# Tuning a minibinder against a Lactobacillus delbrueckii PAS domain-containing protein

Target sequence: MKKRSKQAELAKIAQSEAPIALYQSKSKQIKAIAVSKGLCELYGLPAAELKQLLEQDLFAGLHLDDQPGVQADLTSFTNRDSSGYQSIYRIKLPGQEDYVLFQAQGKFLEDTDCFLVWYTEIVDQPPAGPDHG

Starting binder, 71 residues: DSSPVSYFSFFFEFVDSLLDRFRSGGFGSRRDFLREFRRFRRILIRRYGVSERTIRHMREILLLLIDLFGV

Predicted starting complex, target first:
Amino acid sequence: MKKRSKQAELAKIAQSEAPIALYQSKSKQIKAIAVSKGLCELYGLPAAELKQLLEQDLFAGLHLDDQPGVQADLTSFTNRDSSGYQSIYRIKLPGQEDYVLFQAQGKFLEDTDCFLVWYTEIVDQPPAGPDHG
Amino acid sequence: DSSPVSYFSFFFEFVDSLLDRFRSGGFGSRRDFLREFRRFRRILIRRYGVSERTIRHMREILLLLIDLFGV
């Protein structure tokens, strides 16, 4: 069985093209441990700046009307009241004028205080049915 | 009835179901996860028209979670 270091696992996350981040939930604080290439590309920021942004304000750019629902979803998840995190919200990305729709899904890594979140912008999905005007 | 975002919730539920089968002894290897992912992928493409880019991201996330859970 190969030994895996924490650094090797963090490097795999950091190198992923999927837009993901690893967080640690400790003492009612959330720290951004790693952000992927895919997430940096989605936000248009280098990794160091993106980690700092998310640590300062996990909800940076989030539409004010969506903040209470997203906060409630995250709180329920980090309190382990739900088995997975899921939120859909409007966000204004750095340097953008318009809101886009994001979906975030998260899962705790077993026996840890760390959770992985997958982010998707809802523009890559085909419509549910044919569009006929 | 499906919306443009509903298949994302299917993915993490799918992952959880596979991890549960692994913990209960129903799976033995990483190959079993990938076999089930190919079946799930077919549903996503046929039923929801999910892009190949999104499918590739899902596969990367699945493999990452397998590694992190010590499968």

The site centers on target strands carrying Ile20, Leu116 and Trp118, with charged side chains such as Glu9, Lys12, Lys107 and Glu110 around them. The binder meets this surface with helices 1 and 3. All structures and outcomes here are computed predictions of the interface and its quality, untested by experiment.

## F8L, F12R and F69L

Binder Phe8 and Phe12 both rest on target Trp118, while Phe69 lies against target Lys107, Leu109 and Glu110. What happens when they become leucine, arginine and leucine?

Predicted affinity decreases, and the starting design remains the current lead. Neither Leu8 nor Arg12 reaches Trp118, which also loses binder Thr54 and Met58, and Leu69 keeps only Leu109. Uncovering the tryptophan may be the cost, though no single mutation can be blamed.

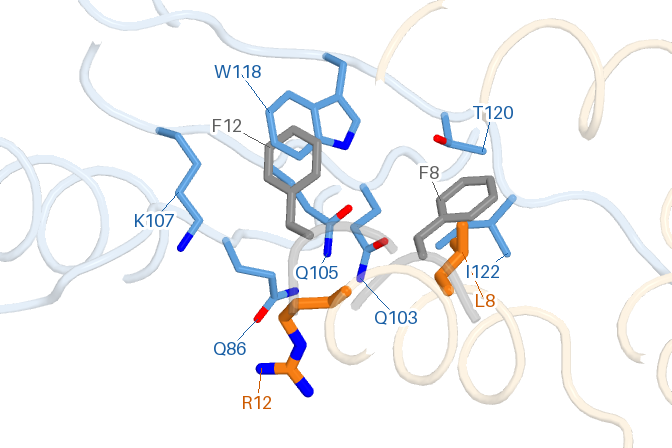
F8L and F12R near target Gln103, Gln105 and Trp118, with old side chains gray, new ones orange and target residues blue. Only one of the repeated predictions is pictured each time, with dashes for its possible hydrogen bonds; the description keeps to bonds found in a majority of the models.

## P4Q, F8L and L68H

Binder Pro4 grazes target Gln125, Phe8 covers target Gln103, Trp118 and Thr120, and Leu68 meets target Glu9 and Leu109. How do glutamine, leucine and histidine fare in their places?

The predicted effect is positive, making this candidate the current lead. Gln4 touches target Ile122 and hydrogen-bonds to the target backbone at Glu121, while His68 bonds to it at Glu110. Leu8 preserves the contacts of Phe8, so the added hydrogen bonds are a plausible source of the gain.

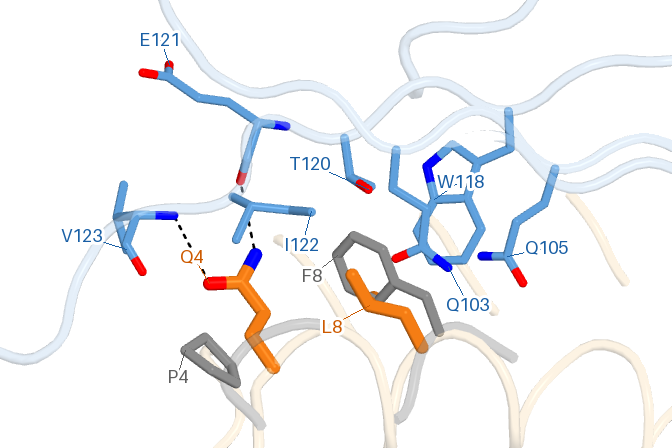
F8L and P4Q with target Gln103, Trp118, Glu121 and Ile122.

## I61L and F69Y

On helix 3, Ile61 sits against target Ala18, Ile20 and Trp118, and Phe69 now touches only target Glu110. Does it matter if they become leucine and tyrosine?

The pair is predicted to be tolerated, and the current lead stays. Leu61 keeps Ile20 and Trp118 but loses Ala18, while Tyr69 adds a hydrogen bond to Glu110. Both mutations conserve side-chain character, which probably explains the even result.

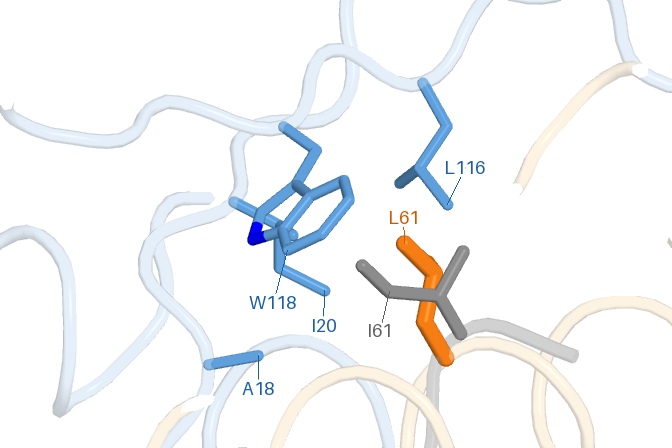
I61L among target Ala18, Ile20, Leu116 and Trp118.

## F12K and L64I

Binder Phe12 lies over target Gln105, Gly106, Lys107 and Trp118, and Leu64 touches target Lys12 and Ile13. What follows from lysine at position 12 and isoleucine at 64?

Predicted affinity increases, and both mutations are carried forward. Ile64 adds target Leu116, while the binder's new Lys12 rests on target Gln86. The binder shifts, bringing its Val15 onto Lys107 and Trp118 and its Leu19 onto Lys107, although its Leu8 leaves Trp118 and its Gln4 loses the backbone bond. The new packing may outweigh such losses.

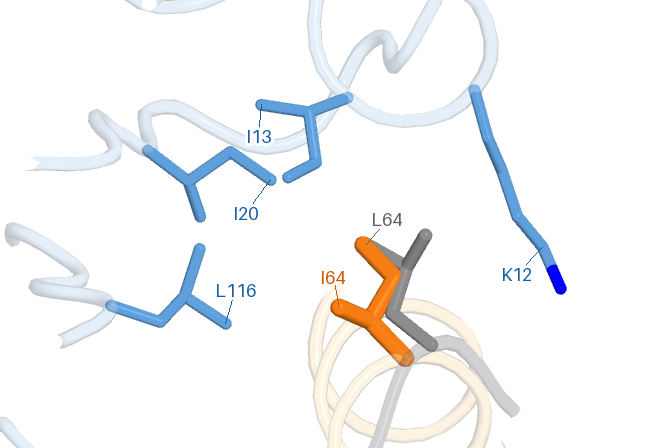
L64I beside target Lys12, Ile13, Ile20 and Leu116.

## V5L and D67E

Binder Val5 now has no lasting contact, while Asp67 touches target Arg4 and forms a salt bridge with target Lys12. What does lengthening each by one carbon do?

The change is predicted to be advantageous, and this candidate becomes the current lead. Leu5 reaches target Ile122, and neighboring Gln4 bonds to the target backbone at Glu121 and Val123. Glu67 keeps the salt bridge but leaves Arg4 and approaches the like charge of target Glu9. Firmer anchoring of the start of helix 1 seems the likelier benefit.

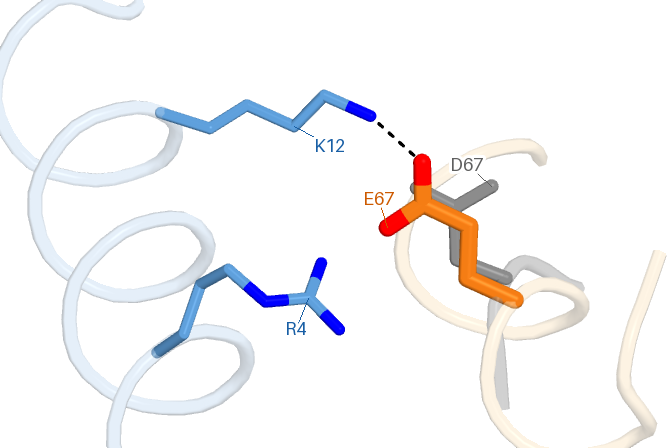
D67E with target Arg4 and Lys12.

## V15R and E60L

Binder Val15 nestles against target Lys107 and Trp118, and Glu60 hydrogen-bonds to target Ser16. How does the interface respond to arginine at 15 and leucine at 60?

The predicted effect is negative, so neither is kept. Arg15 bonds to target Gln105 in place of the valine's packing, and Leu60 only brushes target Ser16 and Ala18. Losing either the compact nonpolar contact or the serine bond could be responsible.

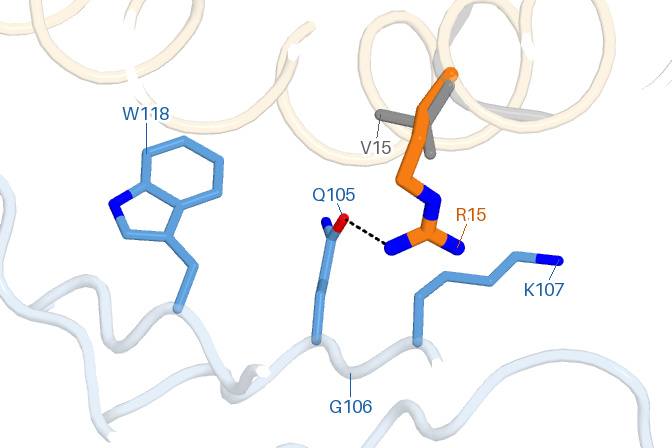
V15R near target Gln105, Lys107 and Trp118.

## D1S, R39G and H57N

Binder Asp1 and Arg39 have no stable target partner, whereas His57 bonds to the backbone of target Glu17 and lies along Glu17, Ala18 and Pro19. What if they become serine, glycine and asparagine?

Predicted affinity is about unchanged, and the current lead stands. Asn57 retains only Ala18, which binder Ile61 now touches too. The histidine's hold on this loop appears dispensable.

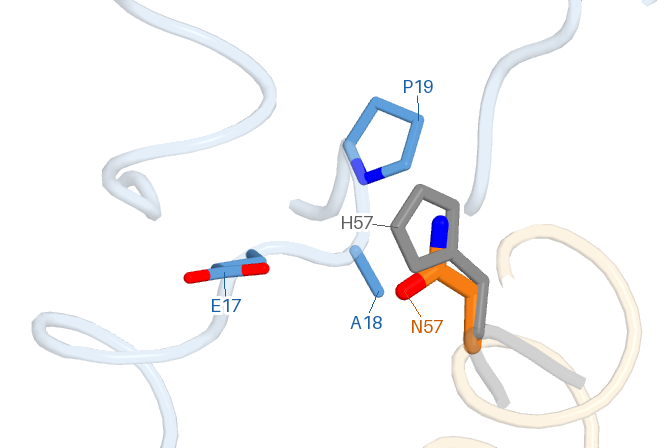
H57N at target Glu17, Ala18 and Pro19.

## H57Q and F69H

Here binder His57, on that same target loop, becomes glutamine, and Phe69, beside target Glu110, becomes histidine. Which way does the prediction go?

Together they are predicted to be tolerated, without displacing the current lead. Gln57 keeps the backbone bond to target Glu17, and His69 still leans on Glu110. Each seems to do much the same job as its predecessor.

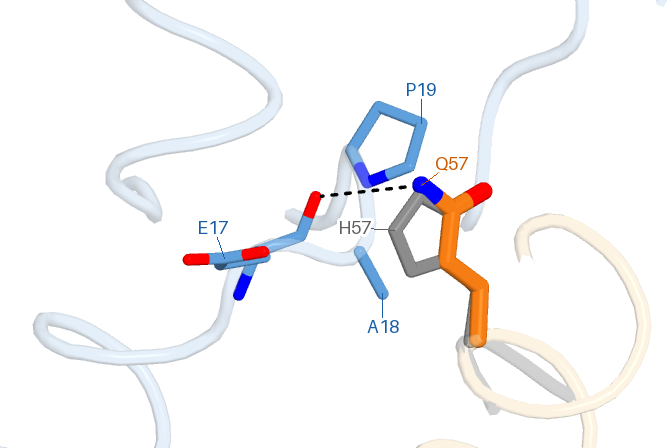
H57Q alongside target Glu17, Ala18 and Pro19.

## R23Y and F69Y

Target Glu110 forms a salt bridge with binder Arg23 and also touches binder Phe69. What comes of placing tyrosine at both positions?

The candidate is set aside because predicted affinity decreases. Both rings contact Glu110, but the charge pair is gone. Since F69Y is tolerated alongside I61L, the missing arginine is the more likely cause.

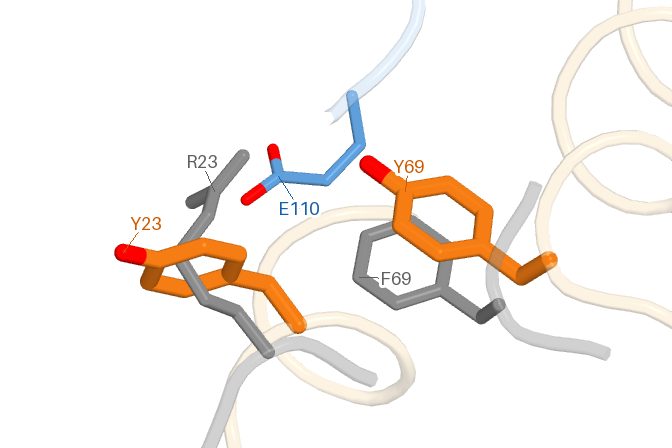
R23Y and F69Y around target Glu110.

## D1S, R30Y and H68F

Binder Asp1 and Arg30 make no consistent target contact. In the current lead, His68 hydrogen-bonds to target Glu9 and touches target Leu109 and Glu110. How do serine, tyrosine and phenylalanine compare?

Their predicted effect is negative, and they are dropped. Phe68 keeps the histidine's neighbors and adds target Thr112, but its ring cannot supply the hydrogen bond. This acidic edge may prefer a polar partner, though the other mutations could contribute.

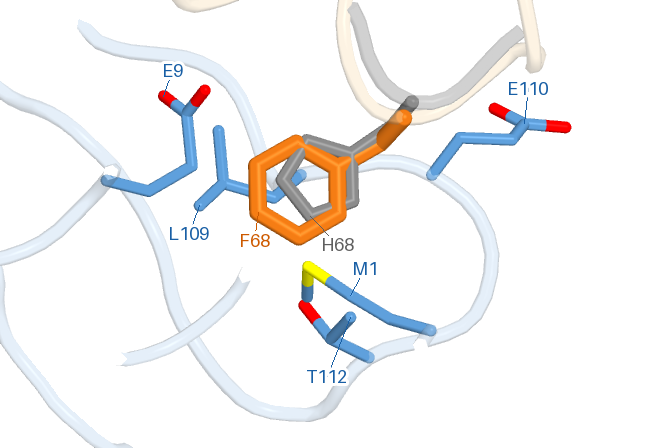
H68F among target Glu9, Leu109, Glu110 and Thr112.

## L19N and F69R

Binder Leu19 rests on target Lys107, and Phe69 on target Glu110. What is the result of asparagine at 19 and arginine at 69?

Predicted affinity decreases sharply, leaving the current lead in place. Asn19 hardly reaches Lys107. Arg69 touches Glu110 without forming a salt bridge, and binder Arg23 loses its own bridge to that residue. Lost packing and a disturbed charge pair probably both count.

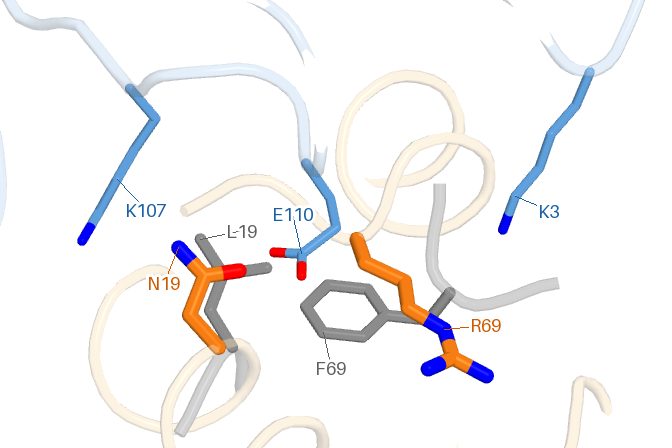
F69R and L19N near target Lys107 and Glu110, with the old binder superimposed on the new pose.

## I61E and F69L

Binder Ile61 contacts target Ile20 and Trp118, while Phe69 adjoins target Glu110. How does a candidate with glutamate and leucine there perform?

It is predicted to be severely damaging and is discarded. No reliable binding arrangement emerges, so there are no new contacts to read. Burying a charge against nonpolar side chains is generally costly, which makes Glu61 the main suspect, although F69L is not cleared.

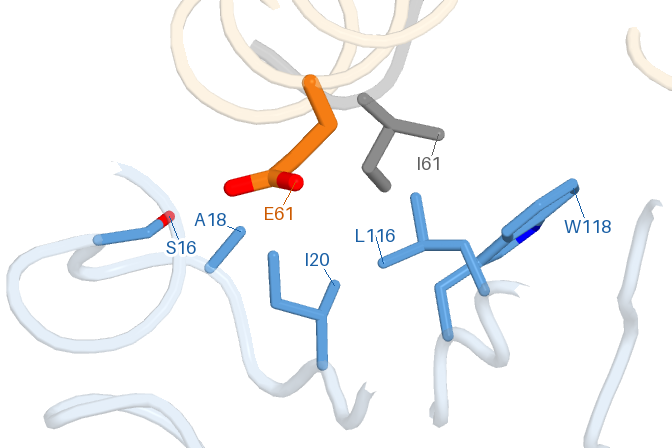
I61E near target Ile20, Leu116 and Trp118, with the variant superimposed on the earlier design's pose.

## D1S, Q4S and H68L

Binder Asp1 lacks a regular partner, Gln4 bonds to the target backbone at Glu121 and Val123, and His68 bonds to target Glu9. What do two serines and a leucine change?

The predicted effect is strongly negative, and the current lead holds. Ser4 keeps only the Val123 bond, and Leu68 touches Glu9 without bonding. The binder shifts, separating its Leu5, Phe11 and Val15 from target Ile122, Trp118 and Lys107, respectively. Polar anchors at both ends of the interface may help hold the packing between them in place.

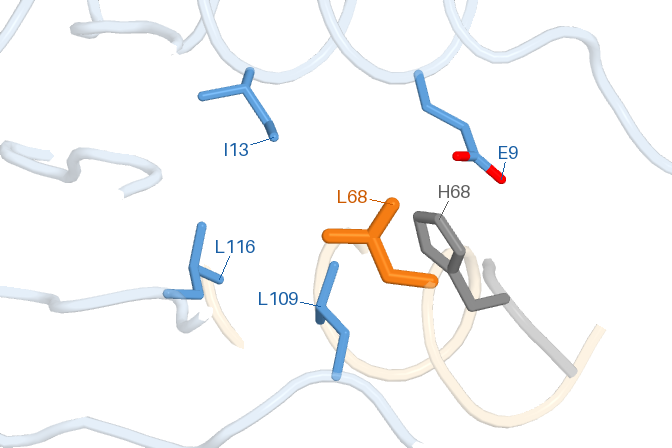
H68L with target Glu9, Ile13, Leu109 and Leu116, the old binder overlaid on the new pose.

## S2D and H57E

Binder Ser2 has no settled contact, and His57 bonds to the backbone of target Glu17. What happens when both turn acidic?

The predicted effect is neutral, and neither mutation is adopted. Asp2 skims target Gln125, while Glu57 lies along the loop without the hydrogen bond. A new salt bridge from binder Arg56 to Glu17 may compensate, or position 57 may simply be permissive.

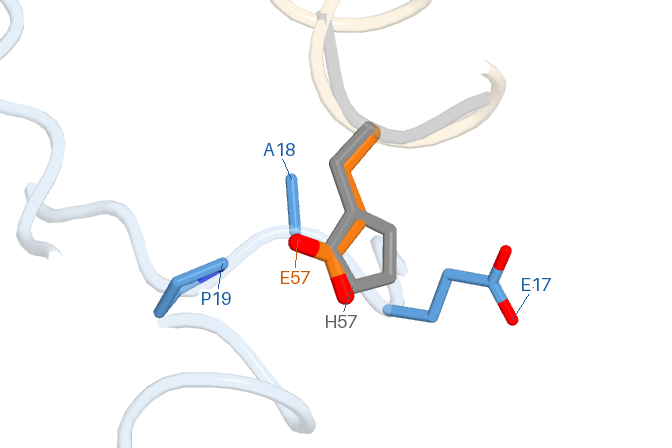
H57E against target Glu17, Ala18 and Pro19.

## L5T, L19Y and I64H

Binder Leu5 meets target Ile122, Leu19 meets target Lys107, and Ile64 meets target Ile13 and Leu116. How do threonine, tyrosine and histidine serve in those spots?

The combination is predicted to be damaging and goes no further. Thr5 scarcely reaches Ile122, and His64 trades Leu116 for target Lys12. Tyr19 keeps Lys107 and bonds to the backbone of target Phe108, but added hydrogen bonding apparently cannot repay the lost nonpolar packing.

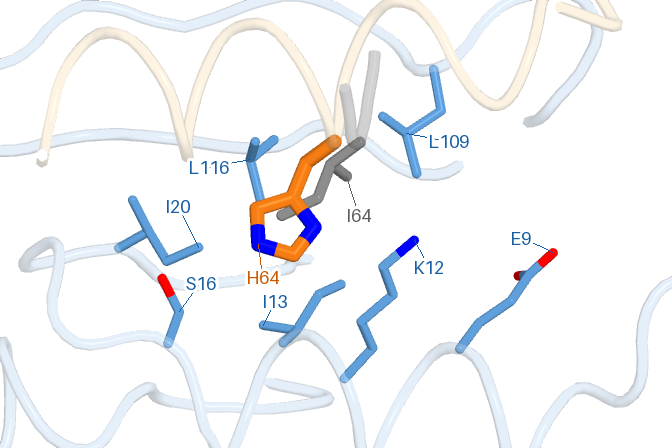
I64H near target Lys12, Ile13 and Leu116.

## S3Y and L8Y

Binder Ser3 makes no sustained contact, and Leu8 sits on target Gln103 and Thr120. What does tyrosine at each position bring?

A large decrease in predicted affinity rules this candidate out. Tyr3 grazes target Gln125 and Pro126, Tyr8 keeps the leucine's partners, and binder Gln4 loses its bond to target Glu121. Extra bulk may disturb this end of the helix, but the contacts do not explain so large a drop.

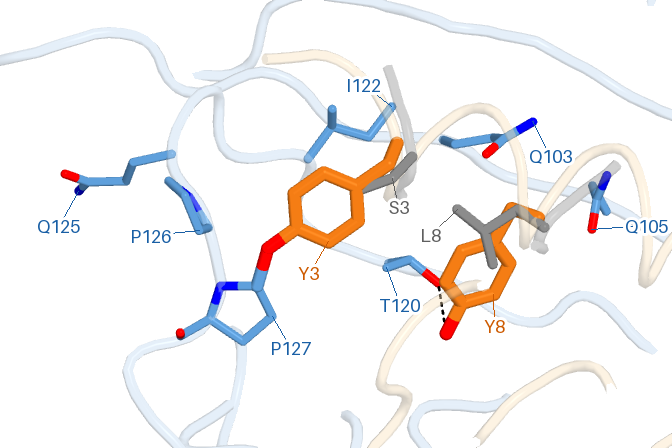
L8Y and S3Y with target Gln103, Thr120, Gln125 and Pro126.

## The resulting design

The best design is the V5L and D67E candidate, which also carries P4Q, F8L, F12K, L64I and L68H. Its interface is modelled with confidence, and its predicted quality is far above that of the start.

Final sequence: DSSQLSYLSFFKEFVDSLLDRFRSGGFGSRRDFLREFRRFRRILIRRYGVSERTIRHMREILLILIEHFGV

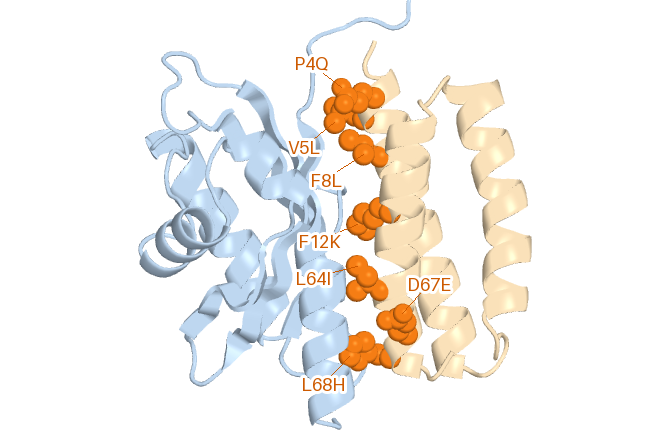
The whole final complex, with the target pale blue, the binder pale orange and side chains that differ from the start as orange spheres.

## What this target wants from a binder

The predictions favor a nonpolar center: binder Phe11, Val15, Ile61 and Leu65 around target Trp118, and Ile64 on target Ile13 and Leu116. Leucines at binder positions 5, 8 and 19 extend the packing to target Ile122, Thr120 and Lys107.

At the edges they favor polar partners. Binder Gln4 bonds to the target backbone, Glu60 to target Ser16 and His68 to target Glu9, while binder Asp16, Arg23 and Glu67 pair with target Lys107, Glu110 and Lys12. Binder position 57 accepts several polar side chains, 61 accepts leucine, and 69 accepts other rings.

Because the mutations come in groups, single-position lessons remain inferences. With that caution, the predictions argue against charge at binder positions 15 and 61, polar replacements at 5, 19 and 64, paired tyrosines at 3 and 8, and giving up the polar contacts at 4, 23 and 68.